Target, a twin-arginine translocation signal domain-containing protein from Oscillospiraceae: MSYTFSRRAFLKYSAATAVAVAGASLLGGCEYQDPKNPVCKTLPGAIKSDLQVIAGLKSMKIESNSNTCRLEVDIESARANPIRLTTDCFSIAVKDSEGKSRYFSMNYGGVQILNAENLRIEQKKPITLHLAAANFPELQDGDTVLFQYIPIRDNSEYSMIWEITKEVYEEFIANQSTSKN

Starting design, a 66-residue minibinder: ELRIRYEGKEVTKETAARETKRLKKLYQKLVASGKASDETLERIERLNGIYHGIYVRYLQDELRQQ

Folding the sequences together gives this model.
Amino acid sequence: MSYTFSRRAFLKYSAATAVAVAGASLLGGCEYQDPKNPVCKTLPGAIKSDLQVIAGLKSMKIESNSNTCRLEVDIESARANPIRLTTDCFSIAVKDSEGKSRYFSMNYGGVQILNAENLRIEQKKPITLHLAAANFPELQDGDTVLFQYIPIRDNSEYSMIWEITKEVYEEFIANQSTSKN
Amino acid sequence: ELRIRYEGKEVTKETAARETKRLKKLYQKLVASGKASDETLERIERLNGIYHGIYVRYLQDELRQQ
Repeated sequence: MSYTFSRRAFLKYSAATAVAVAGASLLGGCEYQDPKNPVCKTLPGAIKSDLQVIAGLKSMKIESNSNTCRLEVDIESARANPIRLTTDCFSIAVKDSEGKSRYFSMNYGGVQILNAENLRIEQKKPITLHLAAANFPELQDGDTVLFQYIPIRDNSEYSMIWEITKEVYEEFIANQSTSKN
Repeated sequence: ELRIRYEGKEVTKETAARETKRLKKLYQKLVASGKASDETLERIERLNGIYHGIYVRYLQDELRQQ
């Protein structure tokens, strides 16, 4: 088990998650938006960062036959300087109803970018990324998938967080089936 | 056509997916038993990573062909 390195990265993500969870549990559906760590609870769903980056999580699919979670993310930057894409810009976790971690991607080699190495996001040139995370569990009742994108490594306190419950995920998958024709 | 070999044998996309899942189940079983050595668990983790890496290479190749 490689808990030490992964726990440090997870704690950073967990701090943002704990704020979101506490707000959600206290207000029963009111969502507090931290301007540095905005949260989206819909799939598909988009987030606009104060760093002039917009990212949209378009799809998520948990492939139980391979224990792989696949994601499609649209990213567009209004920043003058290009954004460099590396695997450490992304992470994904699964937490149960008590907030206990059941999965963290950094324990399994991180999130892989499938559709090119050394991708850069040029100003006003959007791109669609295909991502994969290994050893991904089947979701249990009460689980929430937490997907994080940190667009600027030097400003890592700025993140974008998607909190996707099992129910939201299953609704998305069901809608995919009915719109296939 | 992408053909990937491991230990002298061709590994298909389907085999890589199957081995990834099998090795994760084995890892979980051994952890639950409490009797597996850290060395055994690390070996299983490495092997699981190899097969998942092969699976990812097939996914990457499929995307390039689109």

The site spans target strand residues, including T68, R70, H130 and A134, and nearby loops bearing S64, S66, L114 and N135. The binder's first helix meets S64 to N67 and N135, while its second crosses the strands toward L114. Every structure and every effect on binding here comes from computation, not experiment. Each step mutates the working design, the best so far, and is compared with it.

Would H52F/L63I bind better or worse than the starting design? Better, by prediction, and both mutations are kept. On the second helix, F52 gives up histidine's hydrogen bond to target T68 but rests against T68 and A134. I63, like leucine, touches target L114 and H130. This step alone cannot apportion the credit.

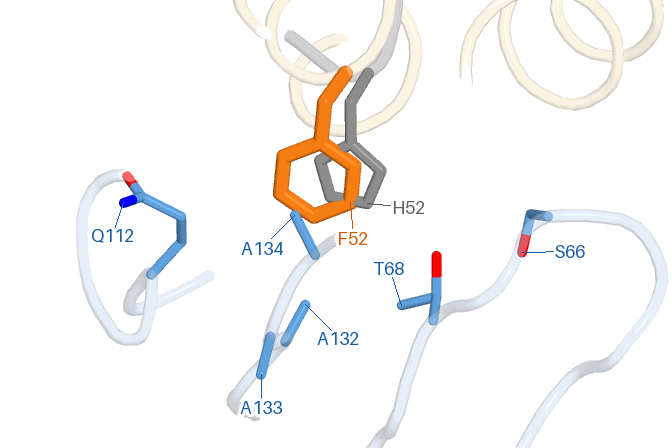
H52F beside target T68 and A134, with the old side chain gray, the new one orange and target residues blue. Dashes in these pictures mark polar contacts in a single prediction; the text goes by what most predictions agree on, which may be fewer bonds.

What does G53M do to binding? It greatly enhances predicted binding and is kept. Glycine makes no lasting target contact, whereas methionine reaches from the second helix to target Q112. The added packing probably helps, as may methionine's greater preference for helices.

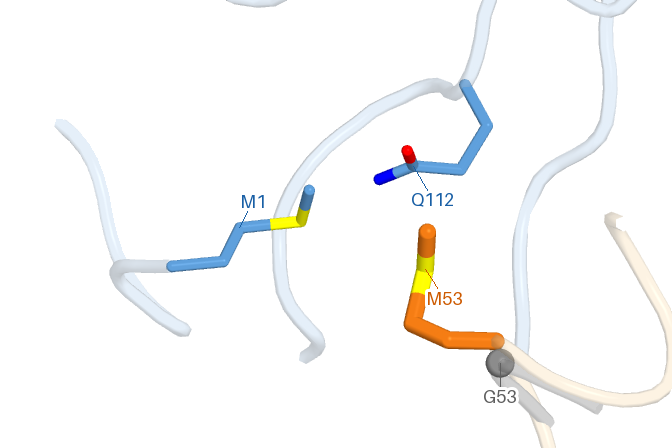
G53M with target M1 and Q112.

Is L30A beneficial, detrimental or neutral? Strongly detrimental in the model, so L30 stays. Neither side chain holds a target contact from this first-helix position, so contacts do not explain the loss. Leucine may support the binder's own fold.

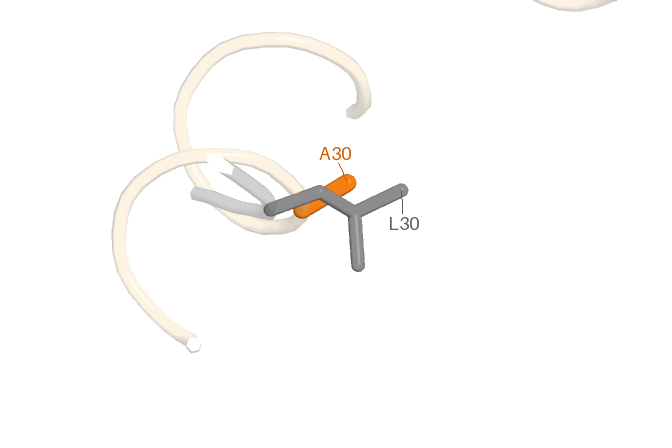
L30A, with no target residue close enough to draw.

Would I63L bind better or worse than the working design? Worse, by prediction, so isoleucine stays. Leucine still meets target L114 and H130 but misses N115, which isoleucine touches here. The two are the same size, suggesting that shape matters.

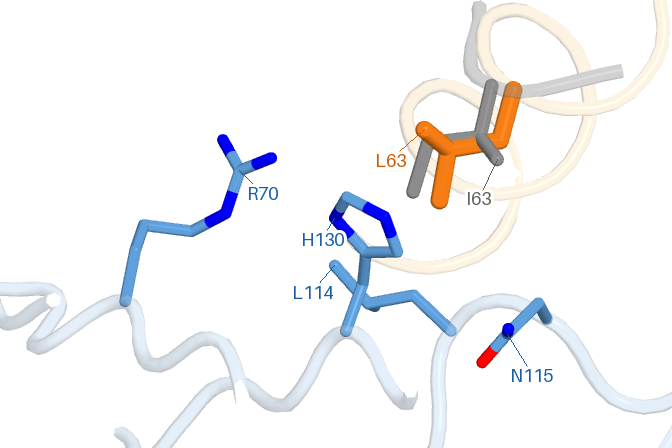
I63L with target L114, N115 and H130.

How does I63Y affect binding? It severely impairs predicted binding and is dropped. Isoleucine fits against target L114, N115 and H130, while the tyrosine variant cannot be placed reliably on the target. The ring may be too bulky.

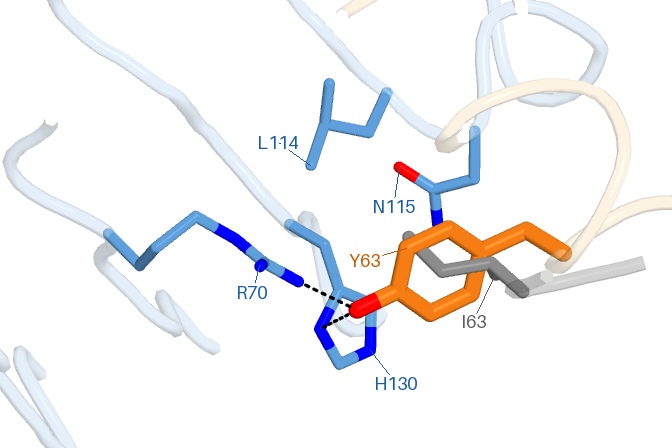
I63Y near target L114, N115 and H130.

Which label suits K21Q: beneficial, detrimental or neutral? Highly detrimental, as computed, so K21 stays. This first-helix lysine donates a hydrogen bond to the backbone of target S64 and lies against N67. Glutamine yields no dependable complex, perhaps because it is shorter and uncharged.

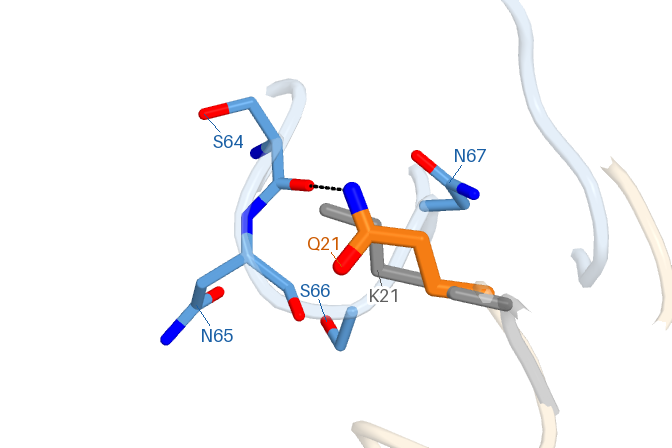
K21Q beside the target stretch from S64 to N67.

Would F52N/Q60R bind better or worse? Far worse, by prediction, and neither mutation is kept. In the working design, F52 covers target T68 and A132 to A134, while Q60 touches target L114 and hydrogen-bonds to the backbone of I113. The variant's placement is uncertain, and either change could be responsible.

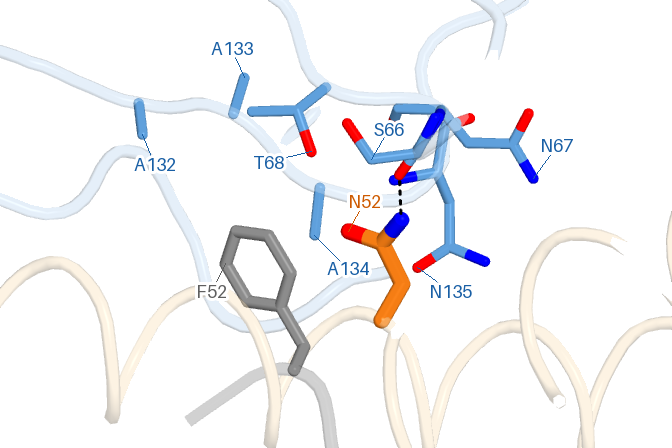
F52N with target T68 and A132 to A134.

What does F52K do to binding? It sharply weakens modelled binding, so F52 stays. No trustworthy arrangement emerges for the lysine variant. A flexible, charged chain is probably a poor substitute for a flat ring over target T68 and A132 to A134, a largely nonpolar patch.

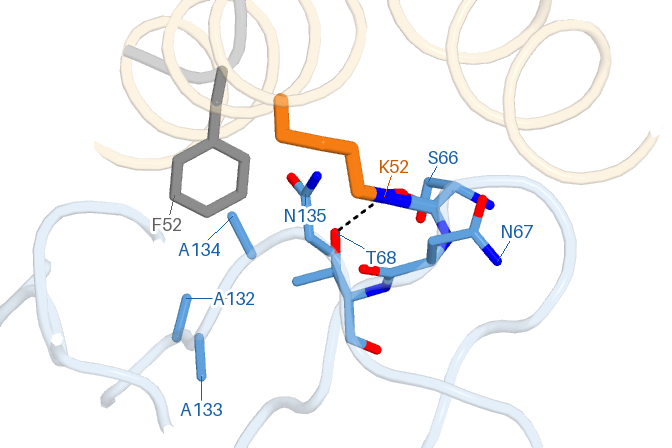
F52K with target T68 and A132 to A134.

Is Q60A beneficial, detrimental or neutral? Beneficial in the model, and it is carried forward. Alanine loses the hydrogen bond to the backbone of target I113 but still touches L114. A small, helix-favoring side chain apparently serves better here than a flexible polar one.

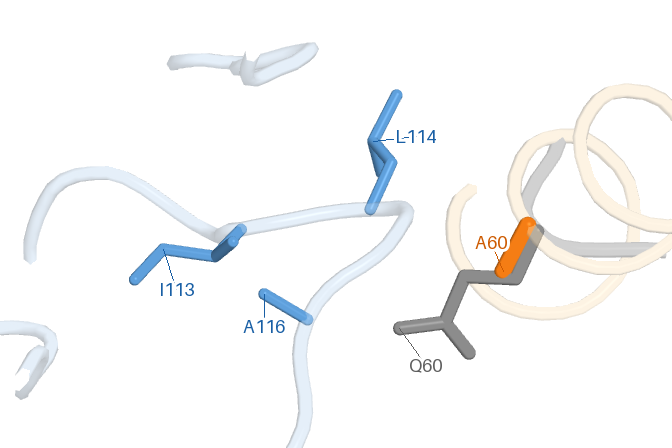
Q60A with target I113, L114 and A116.

Would F52L bind better or worse than the working design? Much worse, by prediction, and it is discarded. Leucine is nonpolar too, yet its variant has no reliable placement. Covering target T68 and A132 to A134 seems to take the breadth of a ring.

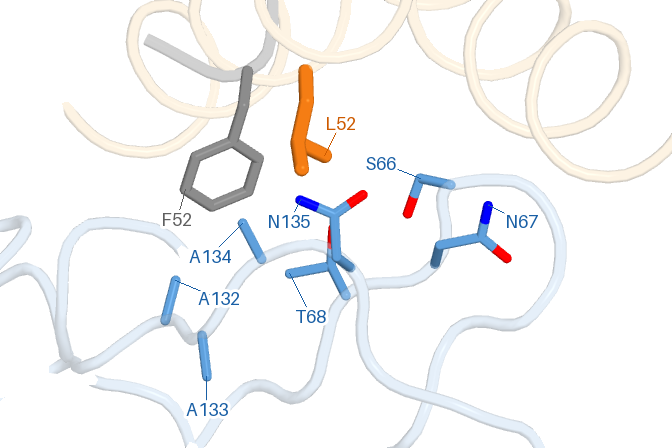
F52L with target T68 and A132 to A134.

How does K24N affect binding? It greatly enhances predicted binding and joins the working design. On the first helix, lysine touches target Y108 and N135 and hydrogen-bonds to Y108, whereas asparagine touches only N135. The binder also shifts: its K21 gains contact with target S66 and its F52 with target Q112, while its Y55 loses a hydrogen bond to S66. The shorter side chain may let the whole binder settle more favorably.

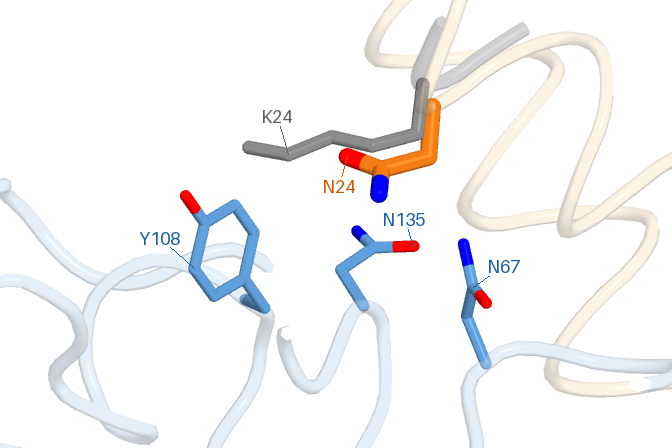
K24N with target N67, Y108 and N135.

Does I63N count as beneficial, detrimental or neutral? Strongly detrimental, as computed, so it is dropped. Asparagine keeps target H130 but loses L114, and binder F52 loses target Q112. Binder K21 gains contacts with target S64 and N65, and binder N24 a hydrogen bond to target N67, but these apparently cannot replace the lost packing.

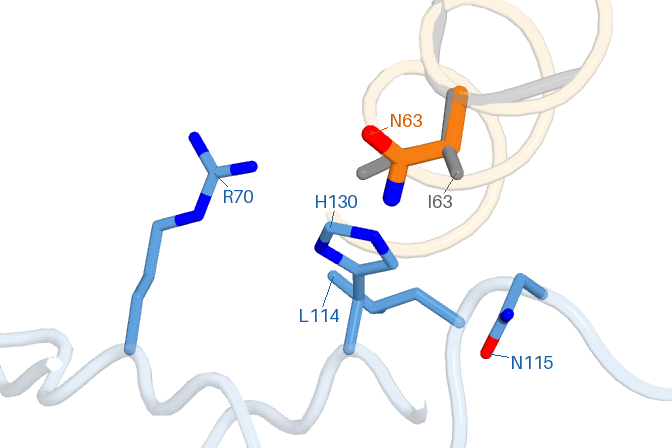
I63N with target L114, N115 and H130.

Would A17H/M53R bind better or worse? Far worse, by prediction, and both are set aside. Binder A17 sits against target S66, and binder M53 against target Q112. The variant's docking is too uncertain to interpret. Crowding at 17 or charge at 53 could be at fault, but this step cannot separate them.

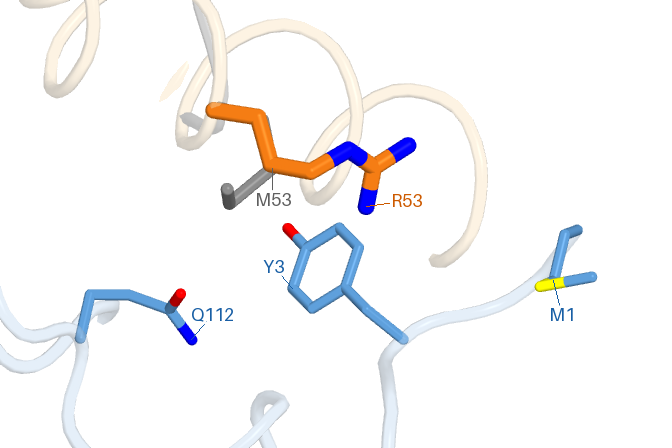
M53R near target M1, Y3 and Q112, with the variant laid onto the earlier design's pose.

What does I63A do to binding? It severely impairs modelled binding, so I63 stays. No convincing complex is found, probably because a methyl group is too small to fill isoleucine's place against target L114 and H130.

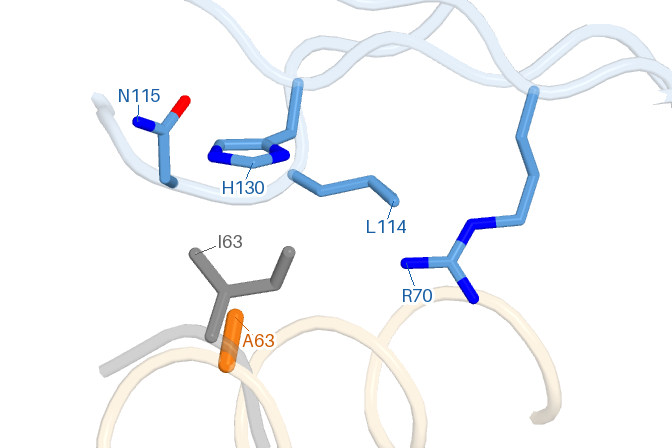
I63A with target L114, N115 and H130.

Is T20S beneficial, detrimental or neutral? Highly detrimental in the model, and it is dropped. T20, on the first helix, only grazes target S66 and N135, yet removing its methyl group leaves the binder's placement in doubt. Such light contacts do not explain so large an effect.

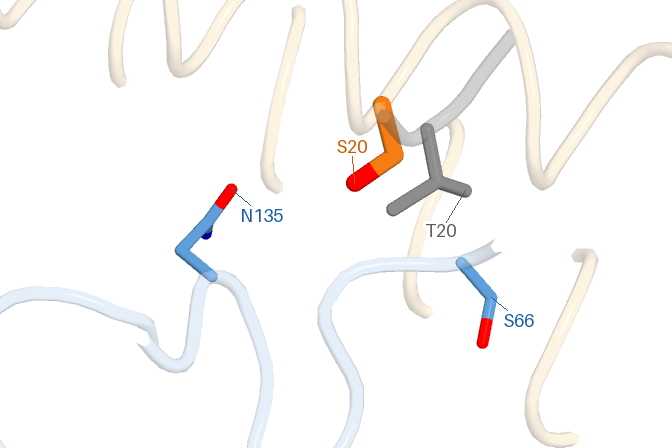
T20S with target S66 and N135.

Would T20E bind better or worse than the working design? Again far worse, by prediction, so T20 stays. Glutamate also gives no credible complex. Since both a smaller and a larger replacement fare badly, threonine's compact, branched shape may matter, whether beside target S66 and N135 or within the binder.

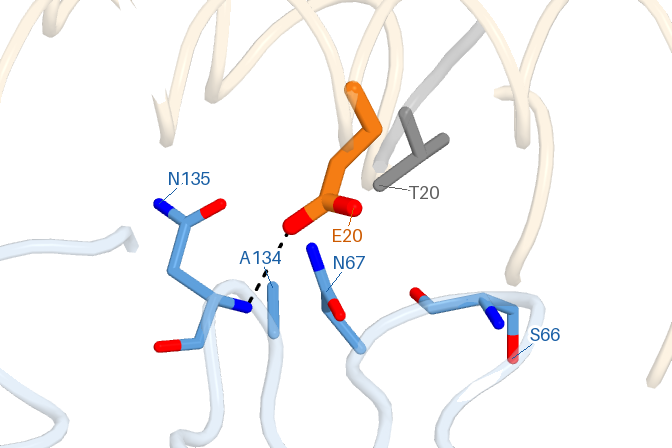
T20E with target S66, N67, A134 and N135.

How does Y27K/E45D affect binding? It leaves predicted binding about the same and is not adopted. First-helix Y27 lies against target R7 and hydrogen-bonds to it, while second-helix E45 forms a salt bridge with it. Neither replacement holds a target contact, which suggests that the R7 interactions contribute little overall.

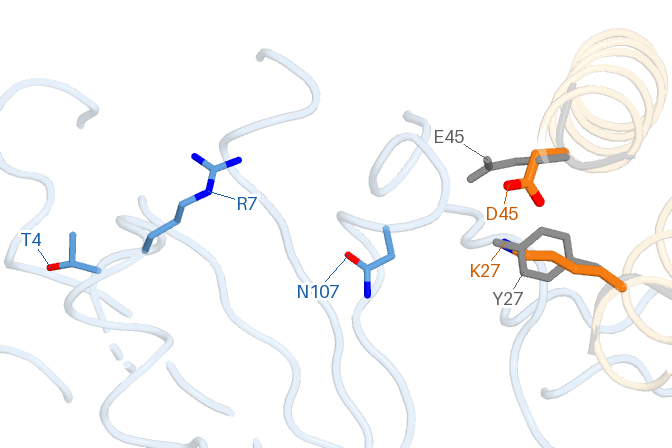
Y27K/E45D with target T4, R7 and N107.

Which label suits I63V: beneficial, detrimental or neutral? Neutral, as computed, so I63 is retained. Valine keeps target L114 and H130 and adds N115, while binder K21 gains target N65. Valine and isoleucine both branch at the beta carbon, which may explain why valine substitutes where leucine, tyrosine, asparagine and alanine fall short.

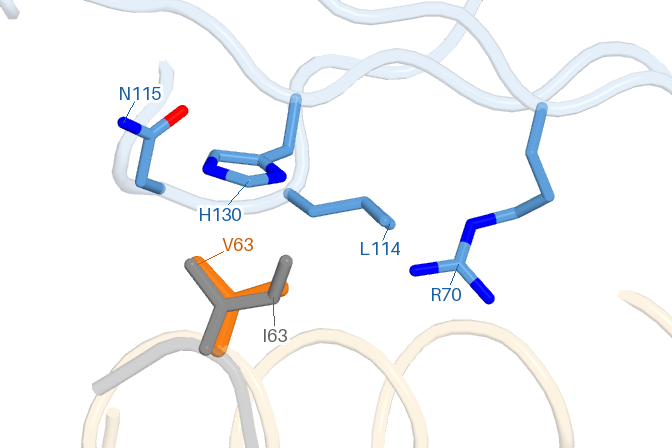
I63V with target L114, N115 and H130.

The best design overall carries K24N/H52F/G53M/Q60A/L63I and is predicted to bind far better than the start: ELRIRYEGKEVTKETAARETKRLNKLYQKLVASGKASDETLERIERLNGIYFMIYVRYLADEIRQQ

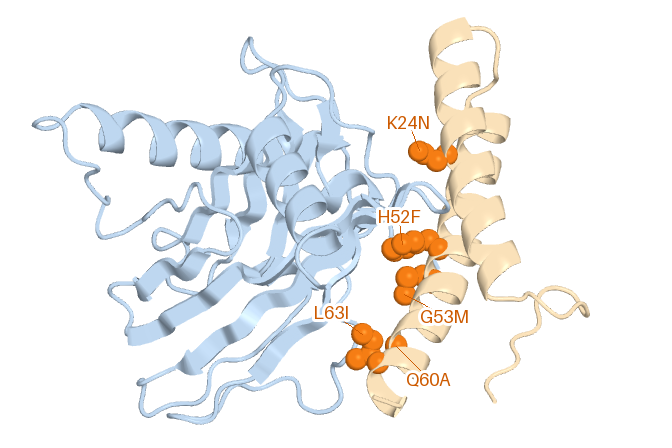
The final complex, with the target pale blue, the binder pale orange and side chains that differ from the start as orange spheres.

What does this target want from a binder? The predictions favor largely nonpolar packing along the binder's second helix: an aromatic F52 over target T68 and A132 to A134, M53 against target Q112, a small A60 beside target L114, and a beta-branched isoleucine or valine at 63 against target L114 and H130. Binder V56 and L59 also meet L114, and binder N48 and Y55 hydrogen-bond to target N135 and E63 respectively, though none of these is tested by mutation.

On the first helix, the predictions favor K21 reaching the backbone of target S64, the shorter asparagine over lysine at 24, and keeping T20 and L30 despite their scant or absent target contact. They disfavor leucine or lysine at 52, bulky, tiny or polar residues at 63, and glutamine at 21. Polar contacts need not all be preserved: modelled binding holds without those to target R7, and improves with mutations that give up hydrogen bonds to target I113 and Y108.